# Heavy- and light-chain replacements in an antibody Fv against a DUF1203 domain-containing protein from *Hirschia*

The target surface studied here held a single acidic side chain, an aspartate on a strand, bordered by histidines, a tyrosine and loops rich in apolar and amide residues. The target was a DUF1203 domain-containing protein from *Hirschia*, and the binder was an antibody Fv. All structures and binding outcomes given below were computed by models; none was measured.

Target sequence: MSFQFHALSPEPFKHLFSLSDEDLMAHKAVRRKATSYPGAPCRVSLEDAVQGEEVILVQHAHLPVNSPYASSHAIYVRQGVEQAKPDIGEVPQLMRGRLMSVRAFSVNHMMVNADVVVGTELEKSIAQMFSIPQVDYLHMHYAKPGCFAASVTRV

Starting Fv, heavy then light chain: VH: EVKLVESGGGLVKPGGSLKLSCAASGFTFSIYNMSWIRQTPEKRLEWVATIAAYLGRTYYPDSVKGRFTISKDNARNTLYLQMSSLRSGDTALYYCTRLGYIPSGSLVWGQGTTVTVSS VL: DVLMTQTPLSLPVSLGDQASISCRSSQSLVDHFDNIYLEWYLQKPGQSPKLLIYKVSNRASGVPDRFSGSGSGTDFTLKISRVEAEDLGVYYCFQSVTHSYTFGSGTKLEIK

Folding the sequences together gives this model.
């Protein structure tokens, strides 16, 4: 019945911040400046970068598995931030103001349900998804740009 | 071409421990869910553990939970099963298996390694 | 857990006979997208189990058309129209609708 959100670890991204712009391109990454707040949601801190903050936009394989749903997308990461540790039953605040794509996966990494909801309705949507016996975990995407936001497990 | 080779089986006394290994080849090991399935002397097939390729999640039936630990080493293409507090009911032929993303043809089986728990 | 009840446990036949094996699940094996997670395996003596039928009725590659599967919901059947010597062994039904995978108890197909 309960759930927990999971942020990405900062470790795979730390080395990118010391690279030149040319070397970043070899890693499918680019340095950007957050031009608005909210506007650049970090997948490590689960907080938007502050306006004017330098961030990295990088391709990330958020579902690197044997499945037709294996997928990558561009994500923002902030420098020097700690991995967010949402509590059981906590929805990250940055998602409450956004339209969210909720994607439900089986243990075999096949999508078994999906919906788009306003972020203030995520608790209800998550409960409905986890009421389906075949659902093992969820992926949250920001619905407008389509990029991966976070994973959610049943607890 | 896909090959799964189990090892580490043997005779062990009740309460003992044993670690099984499974060497995998012919596929990209890191992206597949892997399982152990055992066949009892009565020829029943029982699932005993799964490790998912994503989030490192592991799953066990109640009969082995807390006693068995599945793990994998992607660098060595090897699956493990650490068994402890072994009972006579754990006597079986242990198969390493690879899972696919659909039920159709998803299980690929090794040849098995025998574990015998006897006083 | 999903219980898989398989009957009969032993099925003696003459070569050329038709054979029928039943499997019943304690809950529906259908997912939200109407996929049905029921498979049949054959284990010949000294061998690992090999896939025979998936998604209730689809034959795996190389499986002869004398094998057919049917069923819906919780009740499933495997049929062999004309049993050959190479068909002898133990047949298992299998479900993977949840992460708690379960097999039927097995049906030994043997010469009478």

Antibody residues were numbered sequentially along each chain, not by an antibody scheme. The aspartate was Asp136. In the starting model, heavy-chain Arg57 formed a salt bridge with it and heavy-chain Tyr59 a hydrogen bond. Heavy-chain Tyr54 lay against target Leu63, Tyr137 and His139, while the light chain covered target residues around Val107, Met111 and Gln134. Each design below was compared with the parent sequence, meaning the best sequence up to that point.

## 1. Heavy R57Y, Y101D and I102L with light V30N

The starting Fv was the parent sequence for heavy-chain R57Y (CDR-H2), Y101D and I102L (both CDR-H3), and light-chain V30N (CDR-L1). This design strongly underperformed in silico, and the parent sequence was retained. Tyr57 still packed against target Thr153 but lost the salt bridge to Asp136. Asp101 kept only a slight contact with Met110, where Tyr101 had covered Asn66, Ser67, Pro68 and Met110. Residue 102 made no lasting contact in either form, and light-chain residue 30 kept its backbone hydrogen bond to Gln134. The small, charged Asp101 probably could not replace the broad tyrosine ring, although the combined replacements hide its share of the loss.

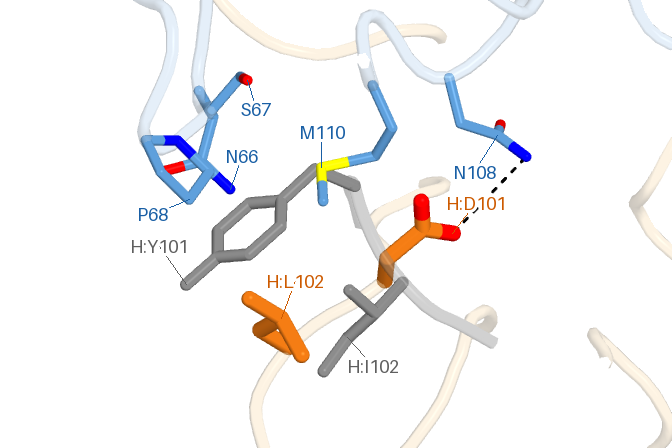
Heavy-chain Y101D and I102L near target Asn66, Pro68 and Met110, with old side chains in gray, new ones in orange and target residues in blue. Dashes in these pictures mark polar contacts in a single prediction; the text counts only contacts that most of the models share.

## 2. Heavy Y54D, L55I, Y59K and Y101F

Four heavy-chain replacements were made in the starting Fv: Y54D, L55I and Y59K in CDR-H2, and Y101F in CDR-H3. Together they were computed to be highly unfavorable, so the parent sequence did not change. Tyr54 had packed across Leu63, Pro64, Val65, Tyr137 and His139, with hydrogen bonds to His139 and the His62 backbone. Tyr59 had packed on Val107 and hydrogen-bonded to Asp136, and Leu55 had made only slight contacts. The model reached no dependable placement for the new design, so its replacement contacts could not be read. A short, charged aspartate was probably a poor substitute for Tyr54 on this largely apolar and aromatic patch.

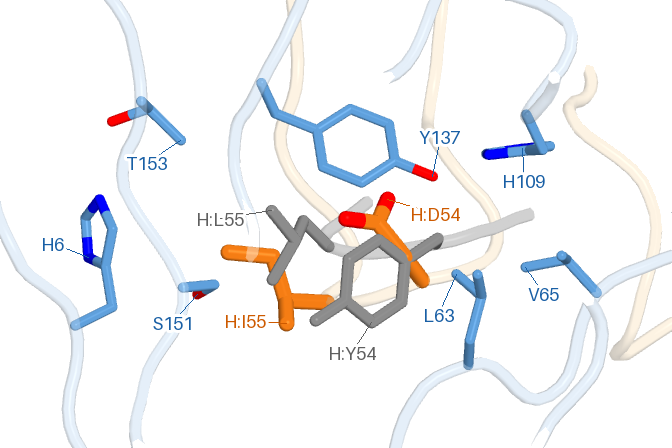
Heavy-chain Y54D and L55I near target Leu63, Val65, Tyr137 and Ser151.

## 3. Heavy Y54F, Y59D, G100D and Y101F

The starting Fv next received heavy-chain Y54F and Y59D in CDR-H2, with G100D and Y101F in CDR-H3. In silico, the parent sequence outperformed this design by a large margin and was kept. Phe54 retained an aromatic ring but lacked the hydroxyl of Tyr54, which had been hydrogen-bonded to the target. Gly100 had only grazed Asn66 and Asn108. Once more the predicted placement was too uncertain to show what the new side chains did. Placing Asp59 near target Asp136 may have introduced repulsion between like charges, but no variant tested this alone.

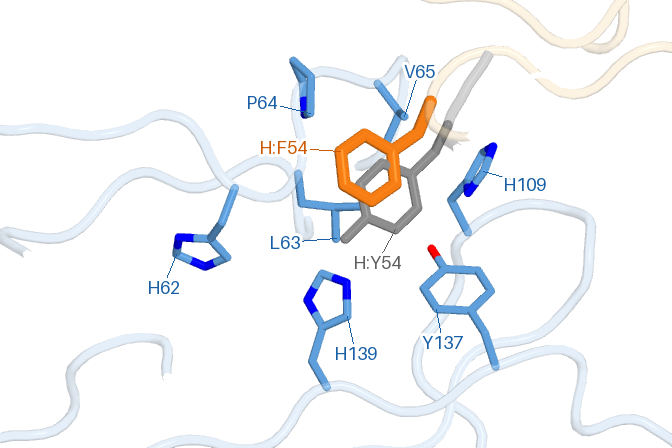
Heavy-chain Y54F near target Leu63, Val65, Tyr137 and His139.

## 4. Heavy A52S and Y54H with light F33N and H99F

This design combined heavy-chain A52S and Y54H, both in CDR-H2, with light-chain F33N in CDR-L1 and H99F in CDR-L3, again in the starting Fv. It outperformed the parent sequence in silico, and all four replacements were carried forward. His54 kept its packing on Leu63, Tyr137 and His139 and its hydrogen bond to His139, but gave up Pro64, Val65 and the His62 backbone. Ser52 gained a slight contact with His109. Light-chain Asn33 only grazed Met111, where Phe33 had also packed on Val112 and Asn113. Phe99 packed on Val107, as His99 had. Contact was lost overall, so the contacts did not explain the gain; the apolar ring of Phe99 may have suited Val107 better.

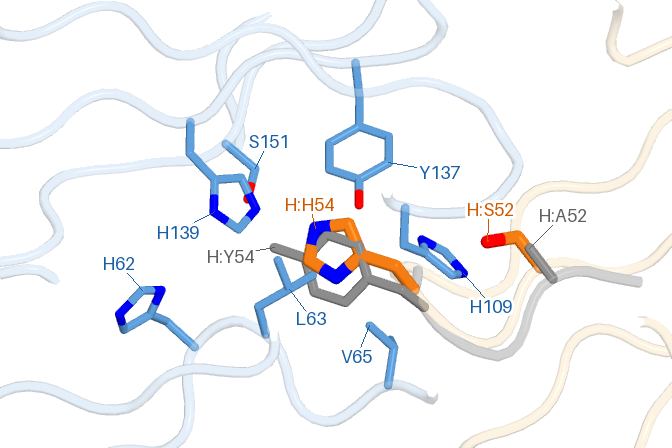
Heavy-chain Y54H and A52S near target Leu63, His109, Tyr137 and His139.

## 5. Heavy I102V with light T98E

With the previous design as the parent sequence, heavy-chain I102V (CDR-H3) was paired with light-chain T98E (CDR-L3). The two were computed to be neutral together, roughly matching the parent sequence, which was retained. Ile102 had touched Asn108 and Met110 lightly, whereas Val102 packed on Asn108. Residue 98 had no lasting target contact as threonine or as glutamate. The similar apolar character of isoleucine and valine probably helps explain the small effect.

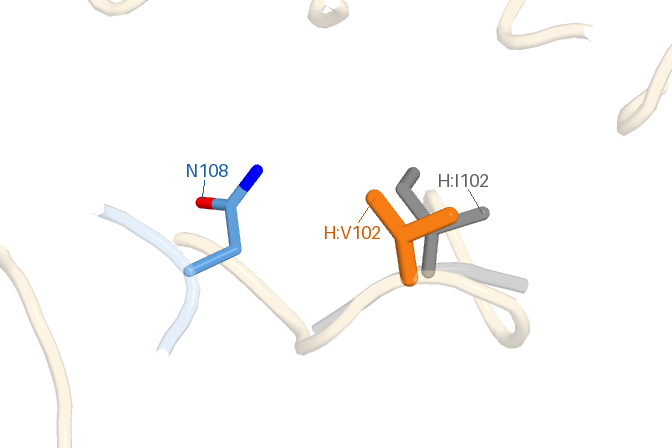
Heavy-chain I102V near target Asn108.

## 6. Heavy L55H, R57F and Y101S with light F99W

Heavy-chain L55H, R57F and Y101S were combined with light-chain F99W in the same parent sequence. This set was computed to be unfavorable and was not carried forward. Ser101 made a side-chain hydrogen bond to the Asn66 backbone but lost the packing of Tyr101 on Asn66, Ser67, Pro68 and Met110. Phe57 kept Thr153 and added His6, Trp99 stayed on Val107, and His55 made only slight contacts. Elsewhere, heavy-chain His54 lost Leu63 and Tyr59 lost Val107. Serine was probably too small to cover the surface that Tyr101 had occupied.

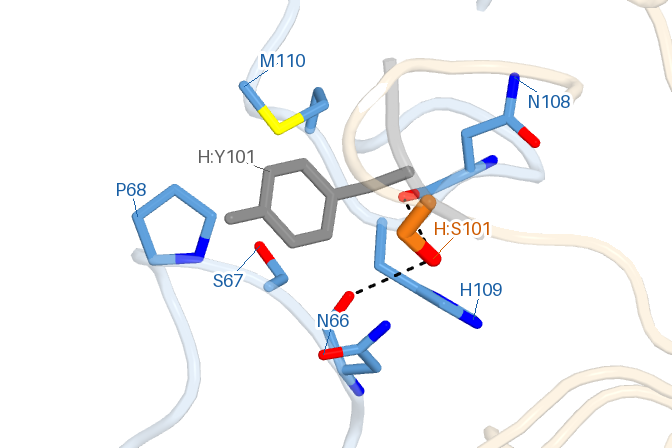
Heavy-chain Y101S near target Asn66, Ser67, Pro68 and Met110.

## 7. Heavy N33D with light H32N, V97L and S100P

Heavy-chain N33D (CDR-H1) was joined by light-chain H32N (CDR-L1), V97L and S100P (both CDR-L3). In silico this design outperformed the parent sequence and took its place. Asp33 kept the packing and hydrogen bond with His109 but lost the bond to the Val107 backbone. Light-chain Asn32 exchanged packing on Val112 for a side-chain hydrogen bond to the Val112 backbone and a backbone hydrogen bond to Gln134. Leu97 made slight contacts with Val107 and Asn108, while Pro100 made none. Heavy-chain Leu55 also gained His6, and light-chain Tyr37 gained Asn108. The negative charge of Asp33 may have suited His109, since histidine can carry a positive charge.

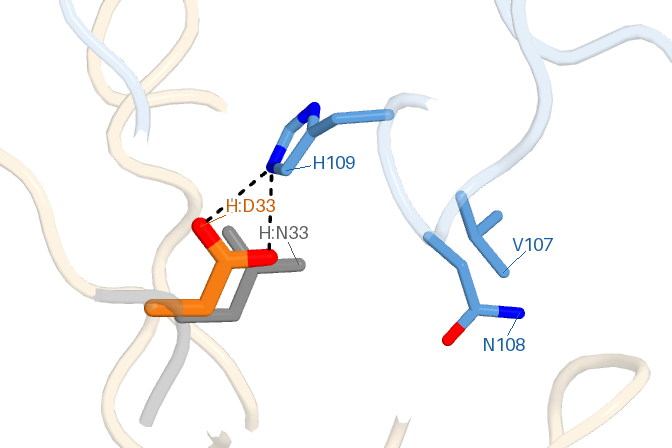
Heavy-chain N33D near target Val107, Asn108 and His109.

## 8. Heavy D33S, L55Y and Y101N with light L97W

The updated parent sequence received heavy-chain D33S, L55Y and Y101N, plus light-chain L97W. The result strongly underperformed in silico, leaving the parent sequence in place. The whole predicted pose shifted. Ser33 bonded to the Val107 backbone instead of His109, and Asn101 made only slight contacts where Tyr101 had packed. Tyr55 left His6 for Tyr137, Ser151 and a hydrogen bond to His139, while Trp97 packed on Gln134 and bonded to it through its backbone. Heavy-chain His54 moved from Tyr137 and His139 to Pro64 and Val65. The new contacts evidently did not compensate, perhaps partly because Asn101 offered less surface than tyrosine.

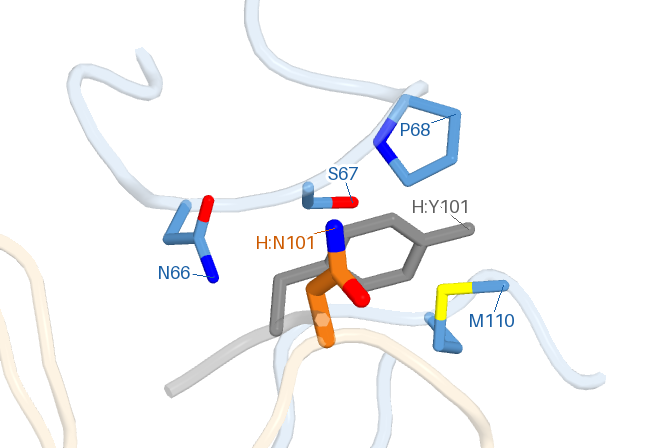
Heavy-chain Y101N near target Asn66, Ser67, Pro68 and Met110.

## 9. Heavy L55Y, S104G and G105R with light F99W

Heavy-chain L55Y, S104G and G105R were placed with light-chain F99W in the parent sequence from design 7. The combination underperformed in silico and was set aside. Tyr55 exchanged His6 for Leu8 and a side-chain bond to the His62 backbone. Arg105 packed on and hydrogen-bonded to Asn108, whereas Gly104 lost a slight contact there. Trp99 no longer held Val107, and light-chain Val30, Asn32 and Asn33 lost hydrogen bonds to Gln134 or the Met111 backbone. The larger tryptophan may have fitted poorly beside Val107, though the design does not isolate it.

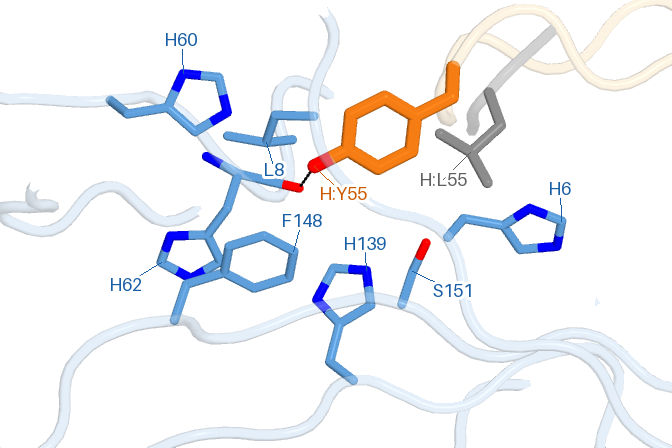
Heavy-chain L55Y near target His6, Leu8, His62 and Ser151.

## 10. Light T98L and Y101F

Two light-chain CDR-L3 replacements, T98L and Y101F, were made in the parent sequence from design 7. They were computed to be favorable together, and both were carried forward. Phe101 packed on Val107, where Tyr101 had only grazed Val107 and Asn108. Leu98 gained slight contacts with Pro133 and Gln134, and light-chain Asn32 added packing on Val112. Losing the tyrosine hydroxyl probably made residue 101 a better match for apolar Val107.

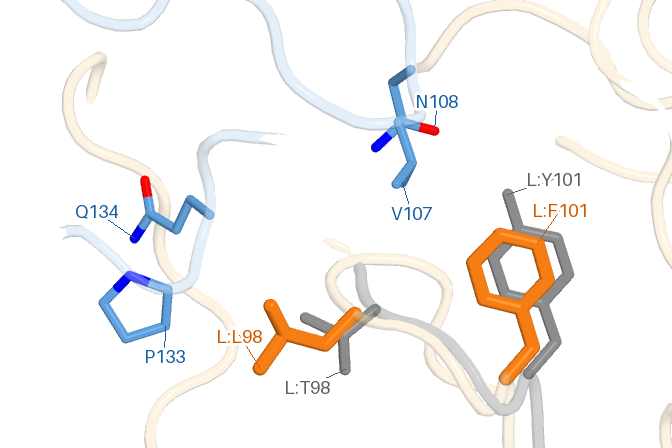
Light-chain Y101F and T98L near target Val107, Asn108, Pro133 and Gln134.

## 11. Heavy D33N and H54Y with light N32H and N33F

Heavy-chain D33N and H54Y, with light-chain N32H and N33F, returned four positions to their starting residues. Against the parent sequence from design 10, this set was computed to be highly unfavorable, and it was dropped. Asn33 regained the Val107 backbone bond and kept the one to His109, but not the packing. Tyr54 packed on Leu63, Tyr137 and His139. In the light chain, His32 lost its links to Val112 and Gln134, while Phe33 packed on Met111, Val112 and Asn113 but lost the Met111 backbone bond. The added packing may not have repaid the lost polar links.

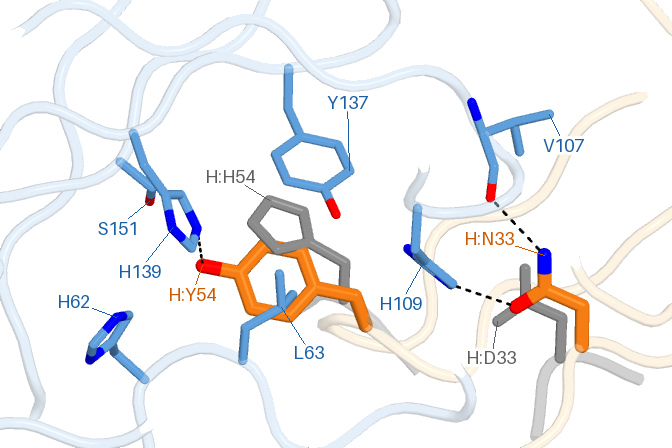
Heavy-chain H54Y and D33N near target Leu63, Val107, His109 and Tyr137.

## 12. Heavy Y32S and R57Y with light Y37V and F99H

The parent sequence was next given heavy-chain Y32S and R57Y, and light-chain Y37V and F99H. It outperformed the resulting design by a wide margin in silico and was retained. Ser32 lost Asn66 and Val37 lost Asn108. Tyr57 kept Thr153 and added His6, and His99 still packed on Val107. Light-chain Asn33 also lost its bond to the Met111 backbone. Serine and valine were probably too small to maintain the contacts made by the two tyrosines.

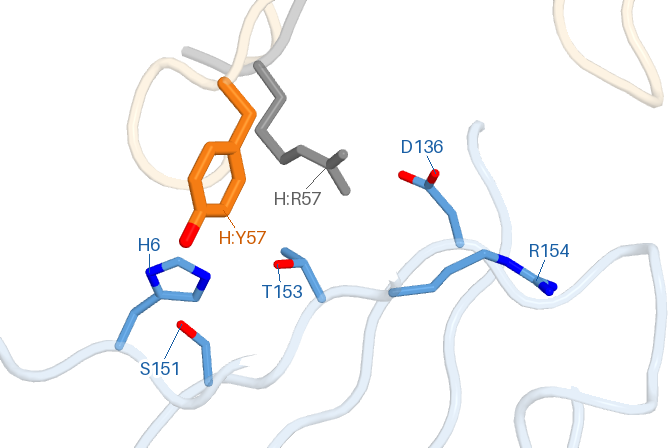
Heavy-chain R57Y near target His6, Asp136 and Thr153.

## 13. Heavy Y32D and D33S with light N32Y and L98T

Here heavy-chain Y32D and D33S accompanied light-chain N32Y and L98T. The set strongly underperformed in silico, so the parent sequence stood. Asp32 packed on and hydrogen-bonded to Asn66, and Ser33 kept the hydrogen bond to His109 without the packing. Light-chain Tyr32 packed on Ile132 but lost Val112 and Gln134, while Thr98 packed on Pro133. Light-chain Tyr37 and the Ser96 backbone both lost Asn108. Replacing compact, polar Asn32 with a bulky ring may have disrupted this light-chain edge.

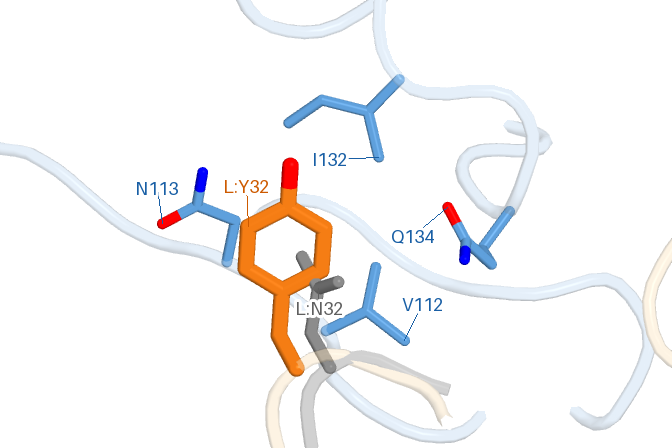
Light-chain N32Y near target Val112, Asn113, Ile132 and Gln134.

## 14. Light N32Y and Y37I

Light-chain N32Y was then paired with Y37I, both in CDR-L1. This pair was computed to be unfavorable, and neither replacement was kept. Tyr32 still packed on Val112 and kept its backbone bond to Gln134, but lost the side-chain bond to the Val112 backbone. Ile37 lost Asn108, and neighboring Asn33 lost the Met111 backbone. Isoleucine has neither the ring nor the polar group of tyrosine, which may explain its failure to hold Asn108.

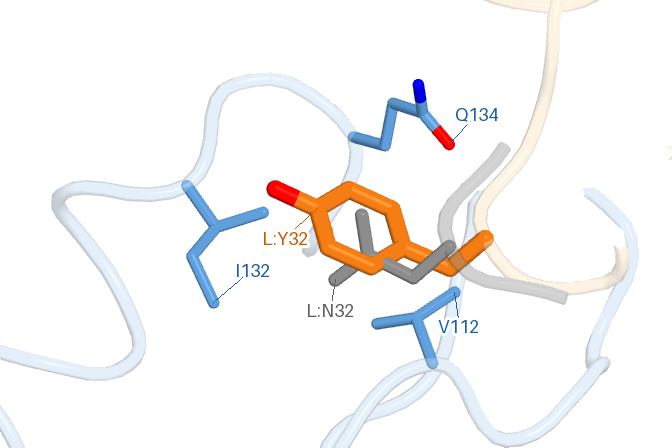
Light-chain N32Y near target Val112, Ile132 and Gln134.

## 15. Heavy D33N with light N32H, V56A and F101Y

The parent sequence received heavy-chain D33N and light-chain N32H, V56A (CDR-L2) and F101Y. In silico the design underperformed, and the parent sequence was kept. Asn33 retained its contacts with His109 and added the Val107 backbone bond. His32 kept Val112 but lost Gln134, Tyr101 only grazed Val107 and Asn108, and residue 56 made no lasting contact in either form. Light-chain Asn33 and Tyr37 lost Met111 and Asn108. Because Asn33 made more bonds than Asp33, its contacts did not explain the result; the lost negative charge may have mattered.

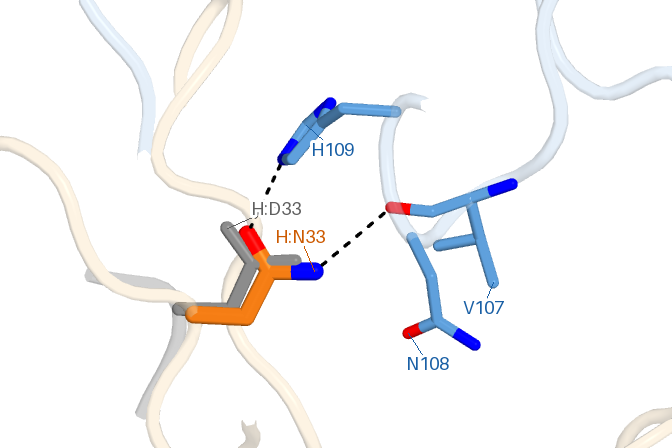
Heavy-chain D33N near target Val107, Asn108 and His109.

## The final sequence

The best sequence overall was design 10, which was predicted to be far better than the starting Fv and had a confidently modelled interface.

Final Fv, heavy then light chain: VH: EVKLVESGGGLVKPGGSLKLSCAASGFTFSIYDMSWIRQTPEKRLEWVATISAHLGRTYYPDSVKGRFTISKDNARNTLYLQMSSLRSGDTALYYCTRLGYIPSGSLVWGQGTTVTVSS VL: DVLMTQTPLSLPVSLGDQASISCRSSQSLVDNNDNIYLEWYLQKPGQSPKLLIYKVSNRASGVPDRFSGSGSGTDFTLKISRVEAEDLGVYYCFQSLLFPFTFGSGTKLEIK

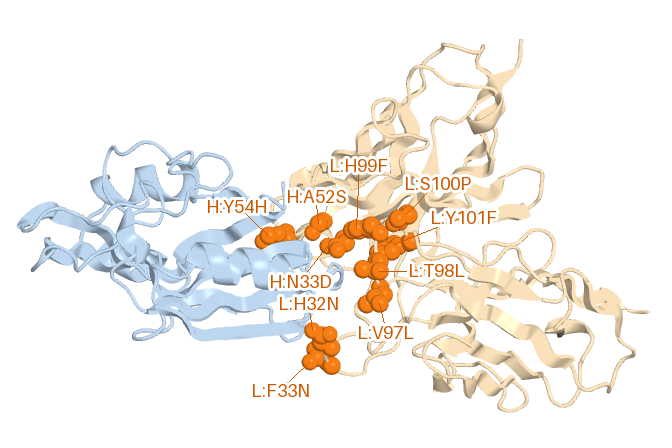
The whole final complex, with the target in pale blue, the binder in pale orange and side chains that differ from the start shown as orange spheres.

## What this target favored in a binder

Replacements were always tested in combination, so these lessons are tendencies in the predictions, not isolated effects.

In the heavy chain, the predictions favored aspartate at 33, facing His109; designs that changed it to serine or asparagine all fared worse. Histidine at 54 was favored beside Tyr137 and His139, whereas sets with aspartate, phenylalanine or a return to tyrosine lost. Tyrosines at 32 and 101 were best kept for the surface around Asn66, since no set that replaced them improved. Arg57 and Tyr59, near Thr153 and Asp136, also had no successful substitute. Leu55 was safer than the isoleucine, histidine or tyrosine tried there.

In the light chain, the predictions favored small, polar asparagines at 32 and 33, which reached the backbone of Val112 and Met111. Bulkier rings there appeared only in losing sets. Tyr37 was worth keeping for Asn108. Phenylalanine at 99 and 101 suited apolar Val107, while tryptophan or histidine at 99 brought no gain. Leucine at 98 belonged to the best design, but its contacts were slight and its own contribution is unclear.

The predictions therefore advised against trading the heavy-chain tyrosines for small or acidic residues, crowding the light-chain asparagines, or judging a replacement by added contact alone. Several designs gained contacts and still ranked lower.